Substitutions in a minibinder against a PilZ domain-containing protein

The starting design is a 92-residue minibinder that lays two helices and their connecting loop against the strands and neighboring loops of its target, a PilZ domain-containing protein from Vibrionales. All structures and binding outcomes here are computed, and none is measured.

Target sequence: MNDVEQKRKFYRLKYPRRGRPSVRFSQELFHVSEVSEGGIRVIMNNFSNLYKGLSMKGVLSLHNDCEVSIEGAVLRFDDQEVIVQLKKGPSFKNMVEEQRHIRKNYPRHFERLRVQAA

Starting design: SKEERELSDRRIATAARFLLDILESDEGGPFTKADMRIILRGLDVLKAQKATSPEQARLINRAYRARYAPDKKERIIKAIRELLEVIKRENQ

Here is the predicted structure of the unmutated complex.
Amino acid sequence: MNDVEQKRKFYRLKYPRRGRPSVRFSQELFHVSEVSEGGIRVIMNNFSNLYKGLSMKGVLSLHNDCEVSIEGAVLRFDDQEVIVQLKKGPSFKNMVEEQRHIRKNYPRHFERLRVQAA
Amino acid sequence: SKEERELSDRRIATAARFLLDILESDEGGPFTKADMRIILRGLDVLKAQKATSPEQARLINRAYRARYAPDKKERIIKAIRELLEVIKRENQ
């Protein structure tokens, strides 16, 4: 039970520190460390008034002038990150273009991820 | 009101911390065009906030005006750090 992994439905793109997209919720802007069609990881400090199940609507600003309206709910908290489960999020095409952007601009990023996972 | 000032101060501090995170992450080189787009977006968000004191307004404007300066990184960081200190003092 403790070591059961939840099966992932969508590819998750982990971003390098300098390549993070941003998300705007209301008038506040946050860095996003991980994006998928079904979820995002939002970097927030300990000042959040968020709770599990809270409805979240915003605009995710991806690379190449791509902005995506997102809708979802807070799923959980992990350290200084908020995981938001999305019912409306980036498309498969958005994810392909994001991966291409990171490969082009941060070519050693995926090598670093492979080493860290080992 | 007090509630409106606190909300504005929180939004300003959030934008300020967003900017510091990317500005202080320059580990291996100059900012790319993609980096600058993110920095400029953060500055636009910060500039759009309603400053709750003249000192905040001056520092926000100083950070914003520095965006095209040759030493923009250092100027923006300095203004943003001063801004966060001002917010801290004004909320005691």

On the binder's first helix, Arg10, Arg11 and Thr14 gather around target Glu28, Phe18 lies against the target's strands, and Asp21 pairs with target Arg20. The binder's loop meets target Arg17 and Arg18. On its second helix, Asp35 and Arg37 form salt bridges with target Arg18 and Asp65, respectively. This design is the current lead at the outset, and each candidate is built from the lead and compared with it.

The first candidate changes binder Phe18 to Asp and Ala34 to Met, and predicted binding is greatly reduced. No reliable pose emerges. Phe18 had rested against target Ser22, Leu29, Phe30 and His31, whereas Ala34 only grazed the target. A short, charged side chain probably suits the ring's site poorly, though neither substitution is tested alone.

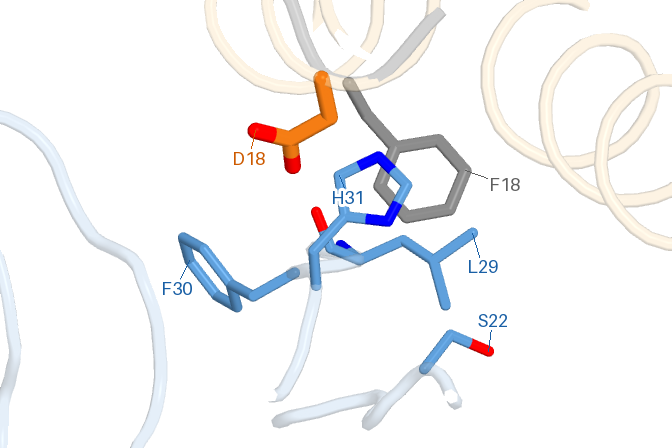
Binder Phe18 to Asp, laid onto the earlier pose, with the old side chain gray, the new one orange, and target Ser22, Leu29, Phe30 and His31 blue. Only one of the repeated predictions is pictured each time, with dashes for its possible hydrogen bonds; some don't hold up in repeat predictions, and the text doesn't count them.

Changing binder Arg41 to Met leaves predicted binding essentially unchanged. Both side chains reach from the second helix to target Leu29, so methionine plausibly stands in for arginine's hydrocarbon stem. The substitution is not kept.

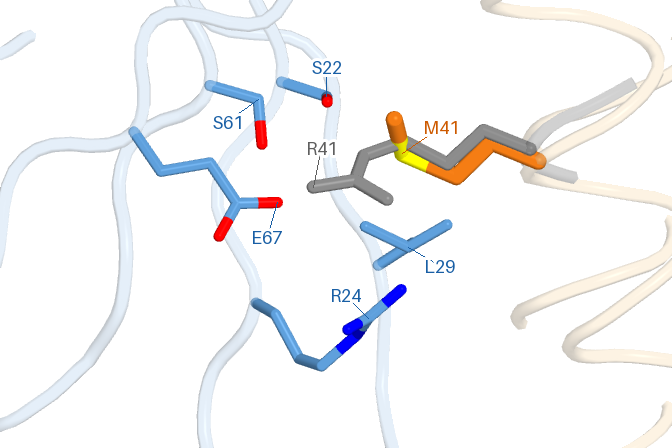
Binder Arg41 to Met, with target Ser22, Arg24, Leu29, Ser61 and Glu67.

Binder Arg11 to Val with Phe18 to Leu is computed to be strongly unfavorable. The binder has no dependable placement. Valine cannot reproduce Arg11's hydrogen bond to target Gln27, and leucine offers less surface than the ring, so either loss could contribute.

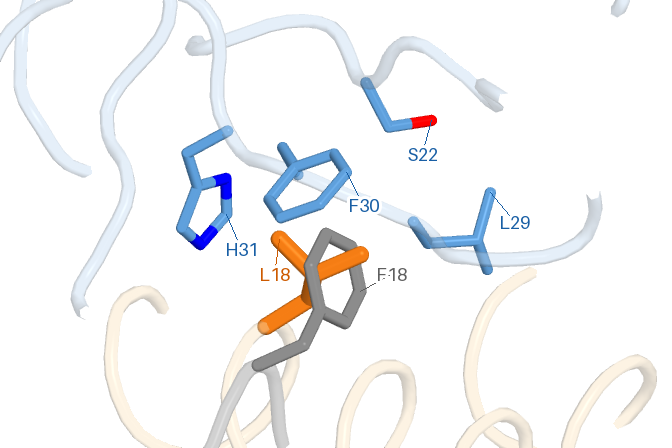
Binder Phe18 to Leu, with target Ser22, Leu29, Phe30 and His31.

A candidate carrying binder Arg11 to Tyr and Gly42 to Tyr is predicted to bind far more weakly. Its pose is also uncertain. Arg11 had lain along target Gln27 and Glu28, and Gly42, on the second helix, was just within reach of target Leu29. A bulky ring might crowd either site.

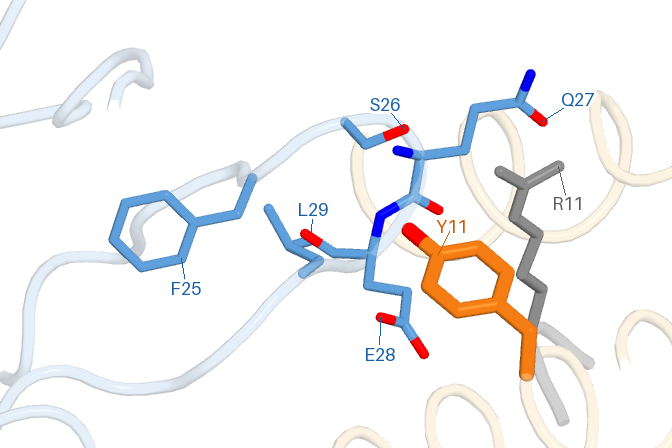
Binder Arg11 to Tyr, laid onto the earlier pose, with target Phe25 through Leu29.

Pairing binder Asp35 to Tyr with Arg41 to His is predicted to be very harmful. His41 still meets target Leu29, but Tyr35 touches target Arg18 without the salt bridge, and binder Gly29 and Phe31 let go of that arginine. The missing negative charge is a likely cause, although His41 may share the blame.

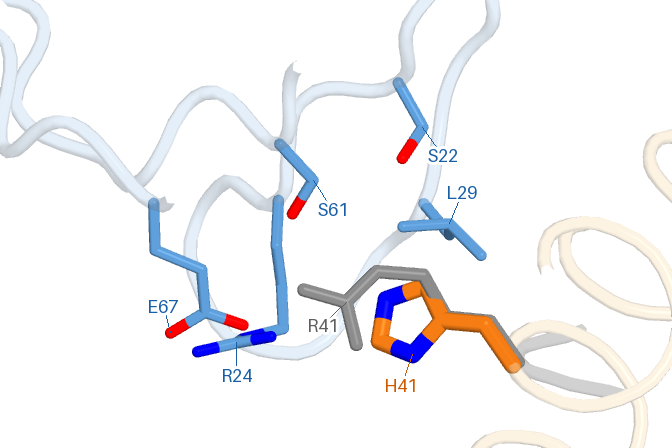
Binder Arg41 to His, with target Ser22, Arg24, Leu29, Ser61 and Glu67.

With binder Phe18 to Trp alone, predicted binding is sharply reduced. Tryptophan keeps the same neighbors and adds a hydrogen bond to target His31. Despite some gains elsewhere, binder Thr14 loses target Glu28 and binder Arg41 loses target Leu29, suggesting that the larger ring disturbs how both helices sit.

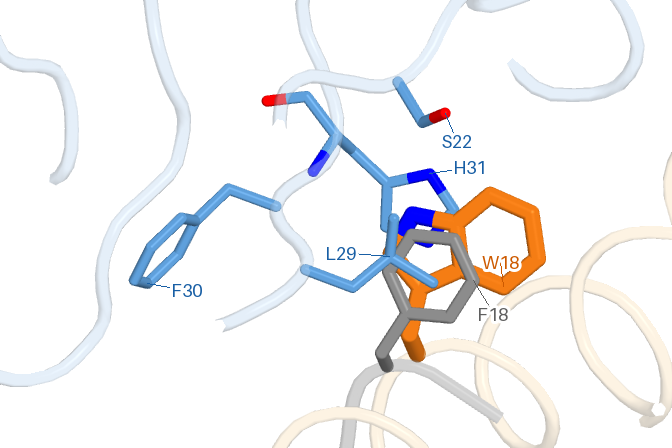
Binder Phe18 to Trp, with target Ser22, Leu29, Phe30 and His31.

Binder Asp21 to Gln with Glu27 to Asp is computed to be favorable, and this candidate becomes the current lead. Gln21 gives up the salt bridge to target Arg20 but stays against target His31. In the binder's loop, Glu27 had leaned on target Arg17, while the shorter Asp27 lies against target Arg18 and hydrogen-bonds to its backbone. That may seat the loop better, but the credit belongs to the pair.

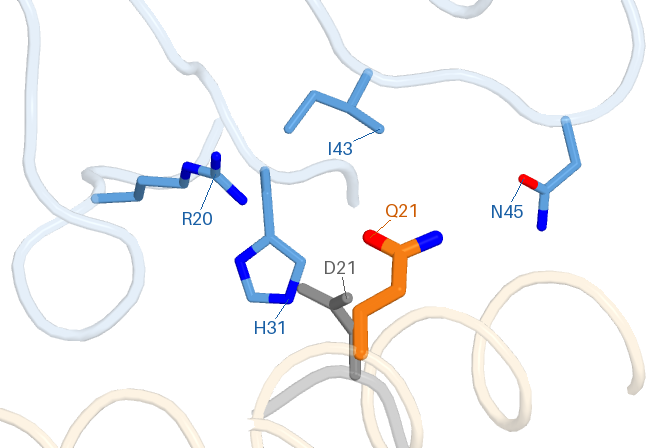
Binder Asp21 to Gln, with target Arg20, His31, Ile43 and Asn45.

On its own, binder Phe18 to Leu is predicted to be very harmful. The binder is modelled in a different pose, with Leu18 beside target Phe92, Lys93 and Val96. Taken with the tryptophan result, this suggests that the original site needs phenylalanine's size and flat shape as well as its hydrophobicity.

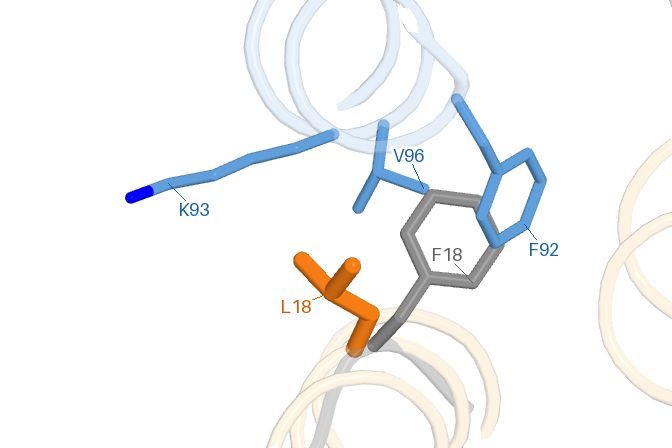
Binder Phe18 to Leu, with the old binder laid onto the new pose beside target Phe92, Lys93 and Val96.

Changing binder Asp35 to Glu improves predicted binding, and the substitution is carried forward. Glu35 preserves the salt bridge to target Arg18 and adds a hydrogen bond to target Tyr106, while binder Pro30 gains a backbone hydrogen bond to the same arginine. The extra methylene apparently lets one carboxylate serve both partners.

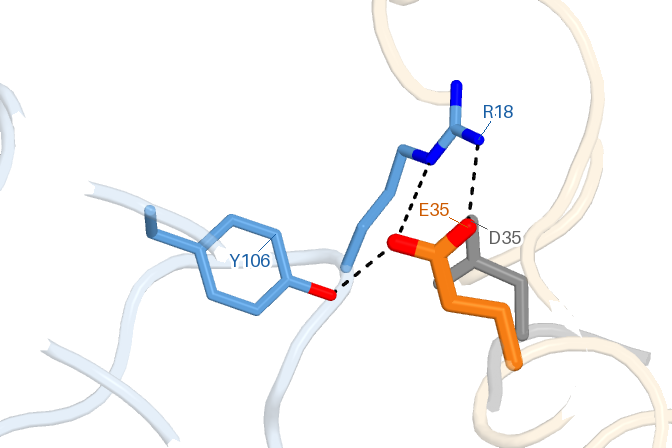
Binder Asp35 to Glu, with target Arg18 and Tyr106.

The candidate with binder Arg17 to Val and Gly42 to Met is predicted to bind much more weakly. Val17, on the first helix, still touches target Asn45, and Met42 now presses on target Leu29. Farther away, binder Gly29 and Phe31 lose target Arg18, and binder Glu35 loses target Tyr106. Bulk at position 42 may shift the second helix, though its effect is not isolated.

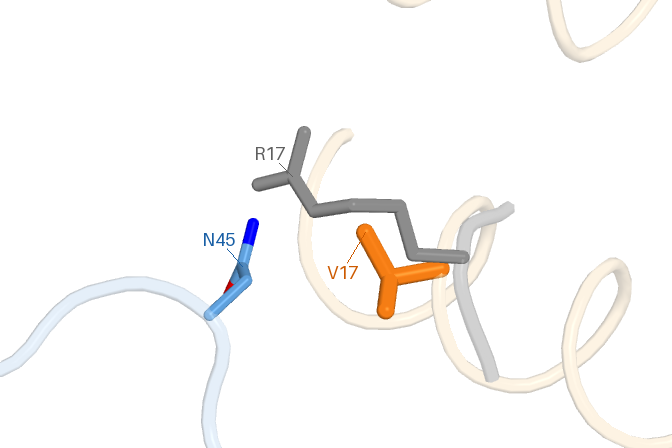
Binder Arg17 to Val, with target Asn45.

Binder Glu35 to Arg is computed to be highly unfavorable. No trustworthy pose remains. The acid that joined target Arg18 and Tyr106 becomes a positive side chain, which would be expected to repel that arginine.

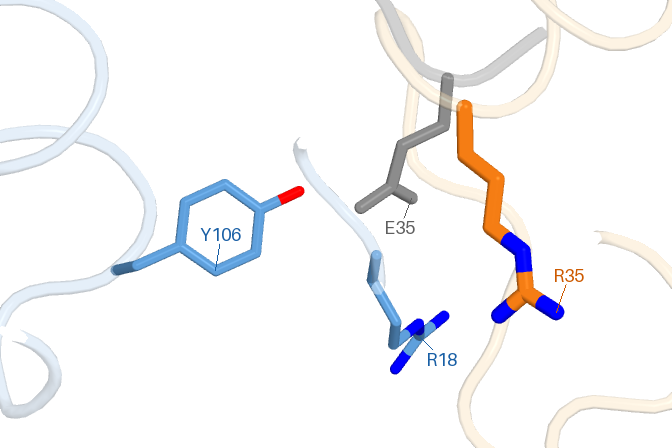
Binder Glu35 to Arg, with target Arg18 and Tyr106.

Binder Gln21 to Gly is predicted to be harmless but no help, so the current lead stays. The contact with target His31 fades and a backbone hydrogen bond to target Arg17 disappears, implying that glutamine contributes little here.

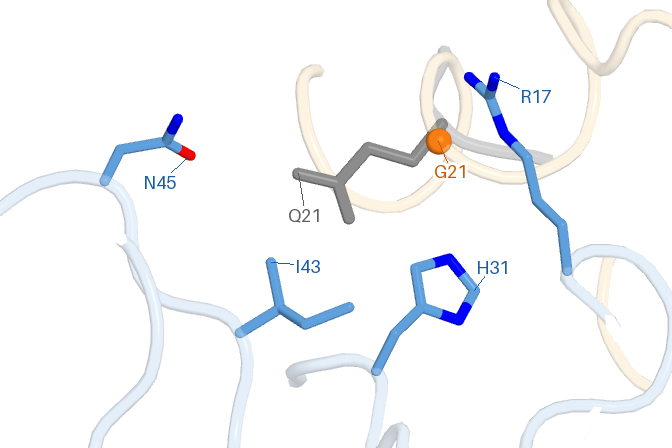
Binder Gln21 to Gly, with target Arg17, His31, Ile43 and Asn45.

Combining binder Arg41 to Lys with Gly42 to Ser greatly reduces predicted binding. In the current lead, Arg41 hydrogen-bonds to target Ser22, rests on target Leu29 and pairs with target Asp65. Lysine trades these for a salt bridge to target Glu67, Ser42 only skims target Leu29, and binder Phe31 loses target Arg18. Since methionine was tolerated at 41 earlier, the lost nonpolar contact or the added side chain at 42 may matter more than the polar bonds.

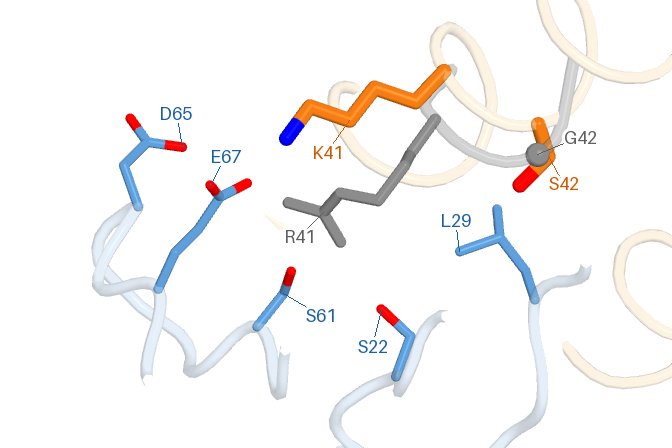
Binder Arg41 to Lys and Gly42 to Ser, with target Ser22, Leu29, Ser61, Asp65 and Glu67.

With binder Gln21 to Asp and Val45 to Asn, the design is predicted to bind more tightly, and both substitutions enter the current lead. The restored Asp21 forms salt bridges with target Arg17 and Arg20. On the second helix, binder Asn45 keeps valine's contact with target Leu29 and adds a hydrogen bond to target Arg24, while binder Gln49 gains one to the backbone of target Gln27. Both new side chains offer oxygen atoms to an arginine-rich surface, and either could account for the gain.

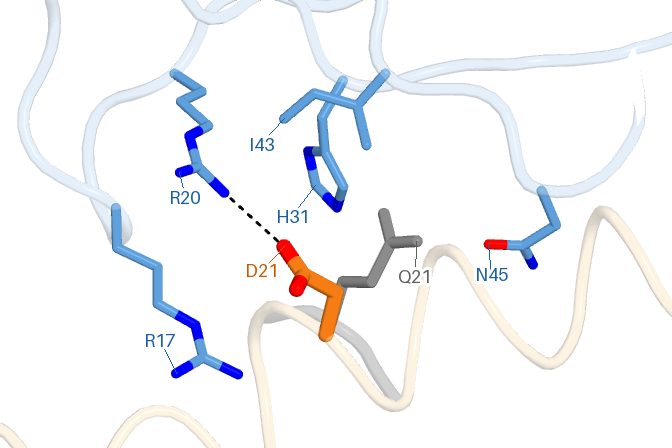
Binder Gln21 to Asp, with target Arg17, Arg20, His31, Ile43 and Asn45.

After binder Asp27 to Glu and Asn45 to Phe, predicted binding is about the same, and neither is kept. Glu27 stays by target Arg18 and hydrogen-bonds to the backbone of target Arg17. Phe45 loses the hydrogen bond to target Arg24 but spreads across target Arg24, Gln27, Glu28 and Leu29, so broader contact may compensate.

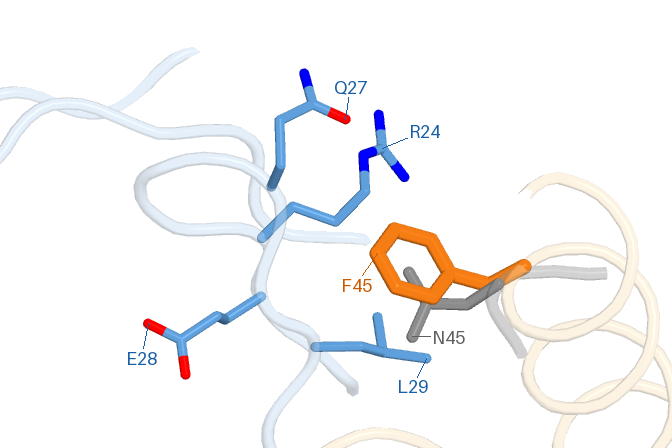
Binder Asn45 to Phe, with target Arg24, Gln27, Glu28 and Leu29.

Binder Ile22 to Val is computed to be neutral and is not adopted. Either side chain reaches target His31 from the first helix, so the extra carbon seems dispensable, even though binder Arg17 parts from target Asn45.

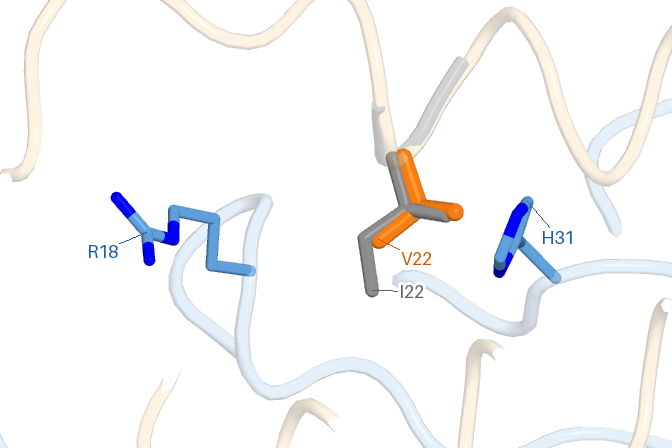
Binder Ile22 to Val, with target Arg18 and His31.

Changing binder Arg10 to Thr and Ile38 to Leu reduces predicted binding. Threonine cannot keep the salt bridge to target Glu28, and Leu38, on the second helix, loses isoleucine's fit against target Gly19. Binder Thr14 also sits less snugly on target Glu28, and binder Arg37 loses its hydrogen bond to target Asn64. Lost charge, altered branching or both could be responsible.

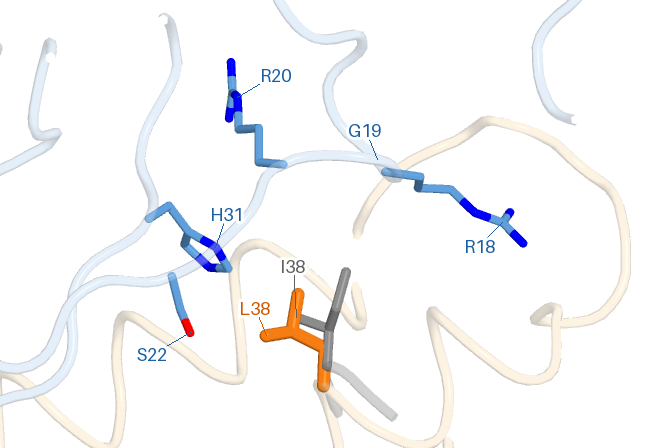
Binder Ile38 to Leu, with target Arg18, Gly19, Arg20, Ser22 and His31.

Binder Arg37 to Val leaves predicted binding roughly unchanged, and the current lead stands. Valine drops the hydrogen bond to target Asn64 and finds no lasting partner. That bond may be worth little, or a new salt bridge between binder Asp27 and target Arg18 may offset it.

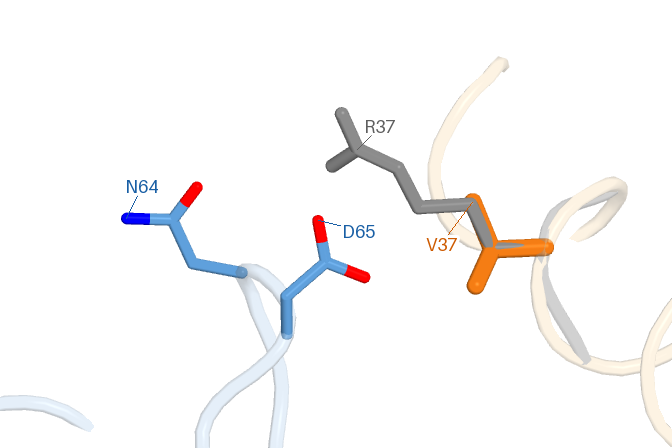
Binder Arg37 to Val, with target Asn64 and Asp65.

The best design overall differs from the start by Glu27 to Asp, Asp35 to Glu and Val45 to Asn, with position 21 back at Asp. It is predicted to bind far more tightly than the starting design, and its interface is modelled with confidence.

Final design: SKEERELSDRRIATAARFLLDILESDDGGPFTKAEMRIILRGLDNLKAQKATSPEQARLINRAYRARYAPDKKERIIKAIRELLEVIKRENQ

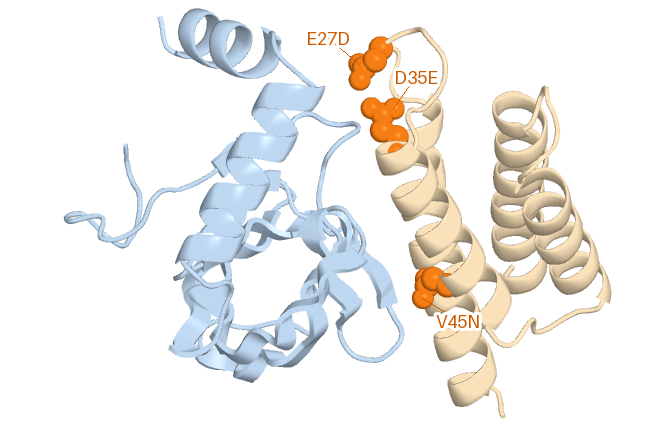
The whole final complex, with the target pale blue, the binder pale orange, and the side chains that differ from the start as orange spheres.

Against this target, the predictions favor phenylalanine at binder position 18, lying on target Ser22, Leu29, Phe30 and His31, and an acid at 35, preferably glutamate, to reach target Arg18 and Tyr106. These have the clearest support from single substitutions. They also favor a binder loop held close to target Arg18. Support for binder Asp21 beside target Arg17 and Arg20, binder Asn45 beside target Arg24, binder Arg10 beside target Glu28 and binder Ile38 on target Gly19 comes from paired substitutions and is less certain, as is that for binder Asp27.

The predictions leave room for valine at binder position 22 or 37, methionine at 41, and Phe45 together with Glu27. They argue against leucine or tryptophan at 18 and against removing or reversing the charge at 35. Binder Arg11 and Gly42 are safest left alone, since every candidate that replaces either is predicted to bind far more weakly, although each also carries a second substitution.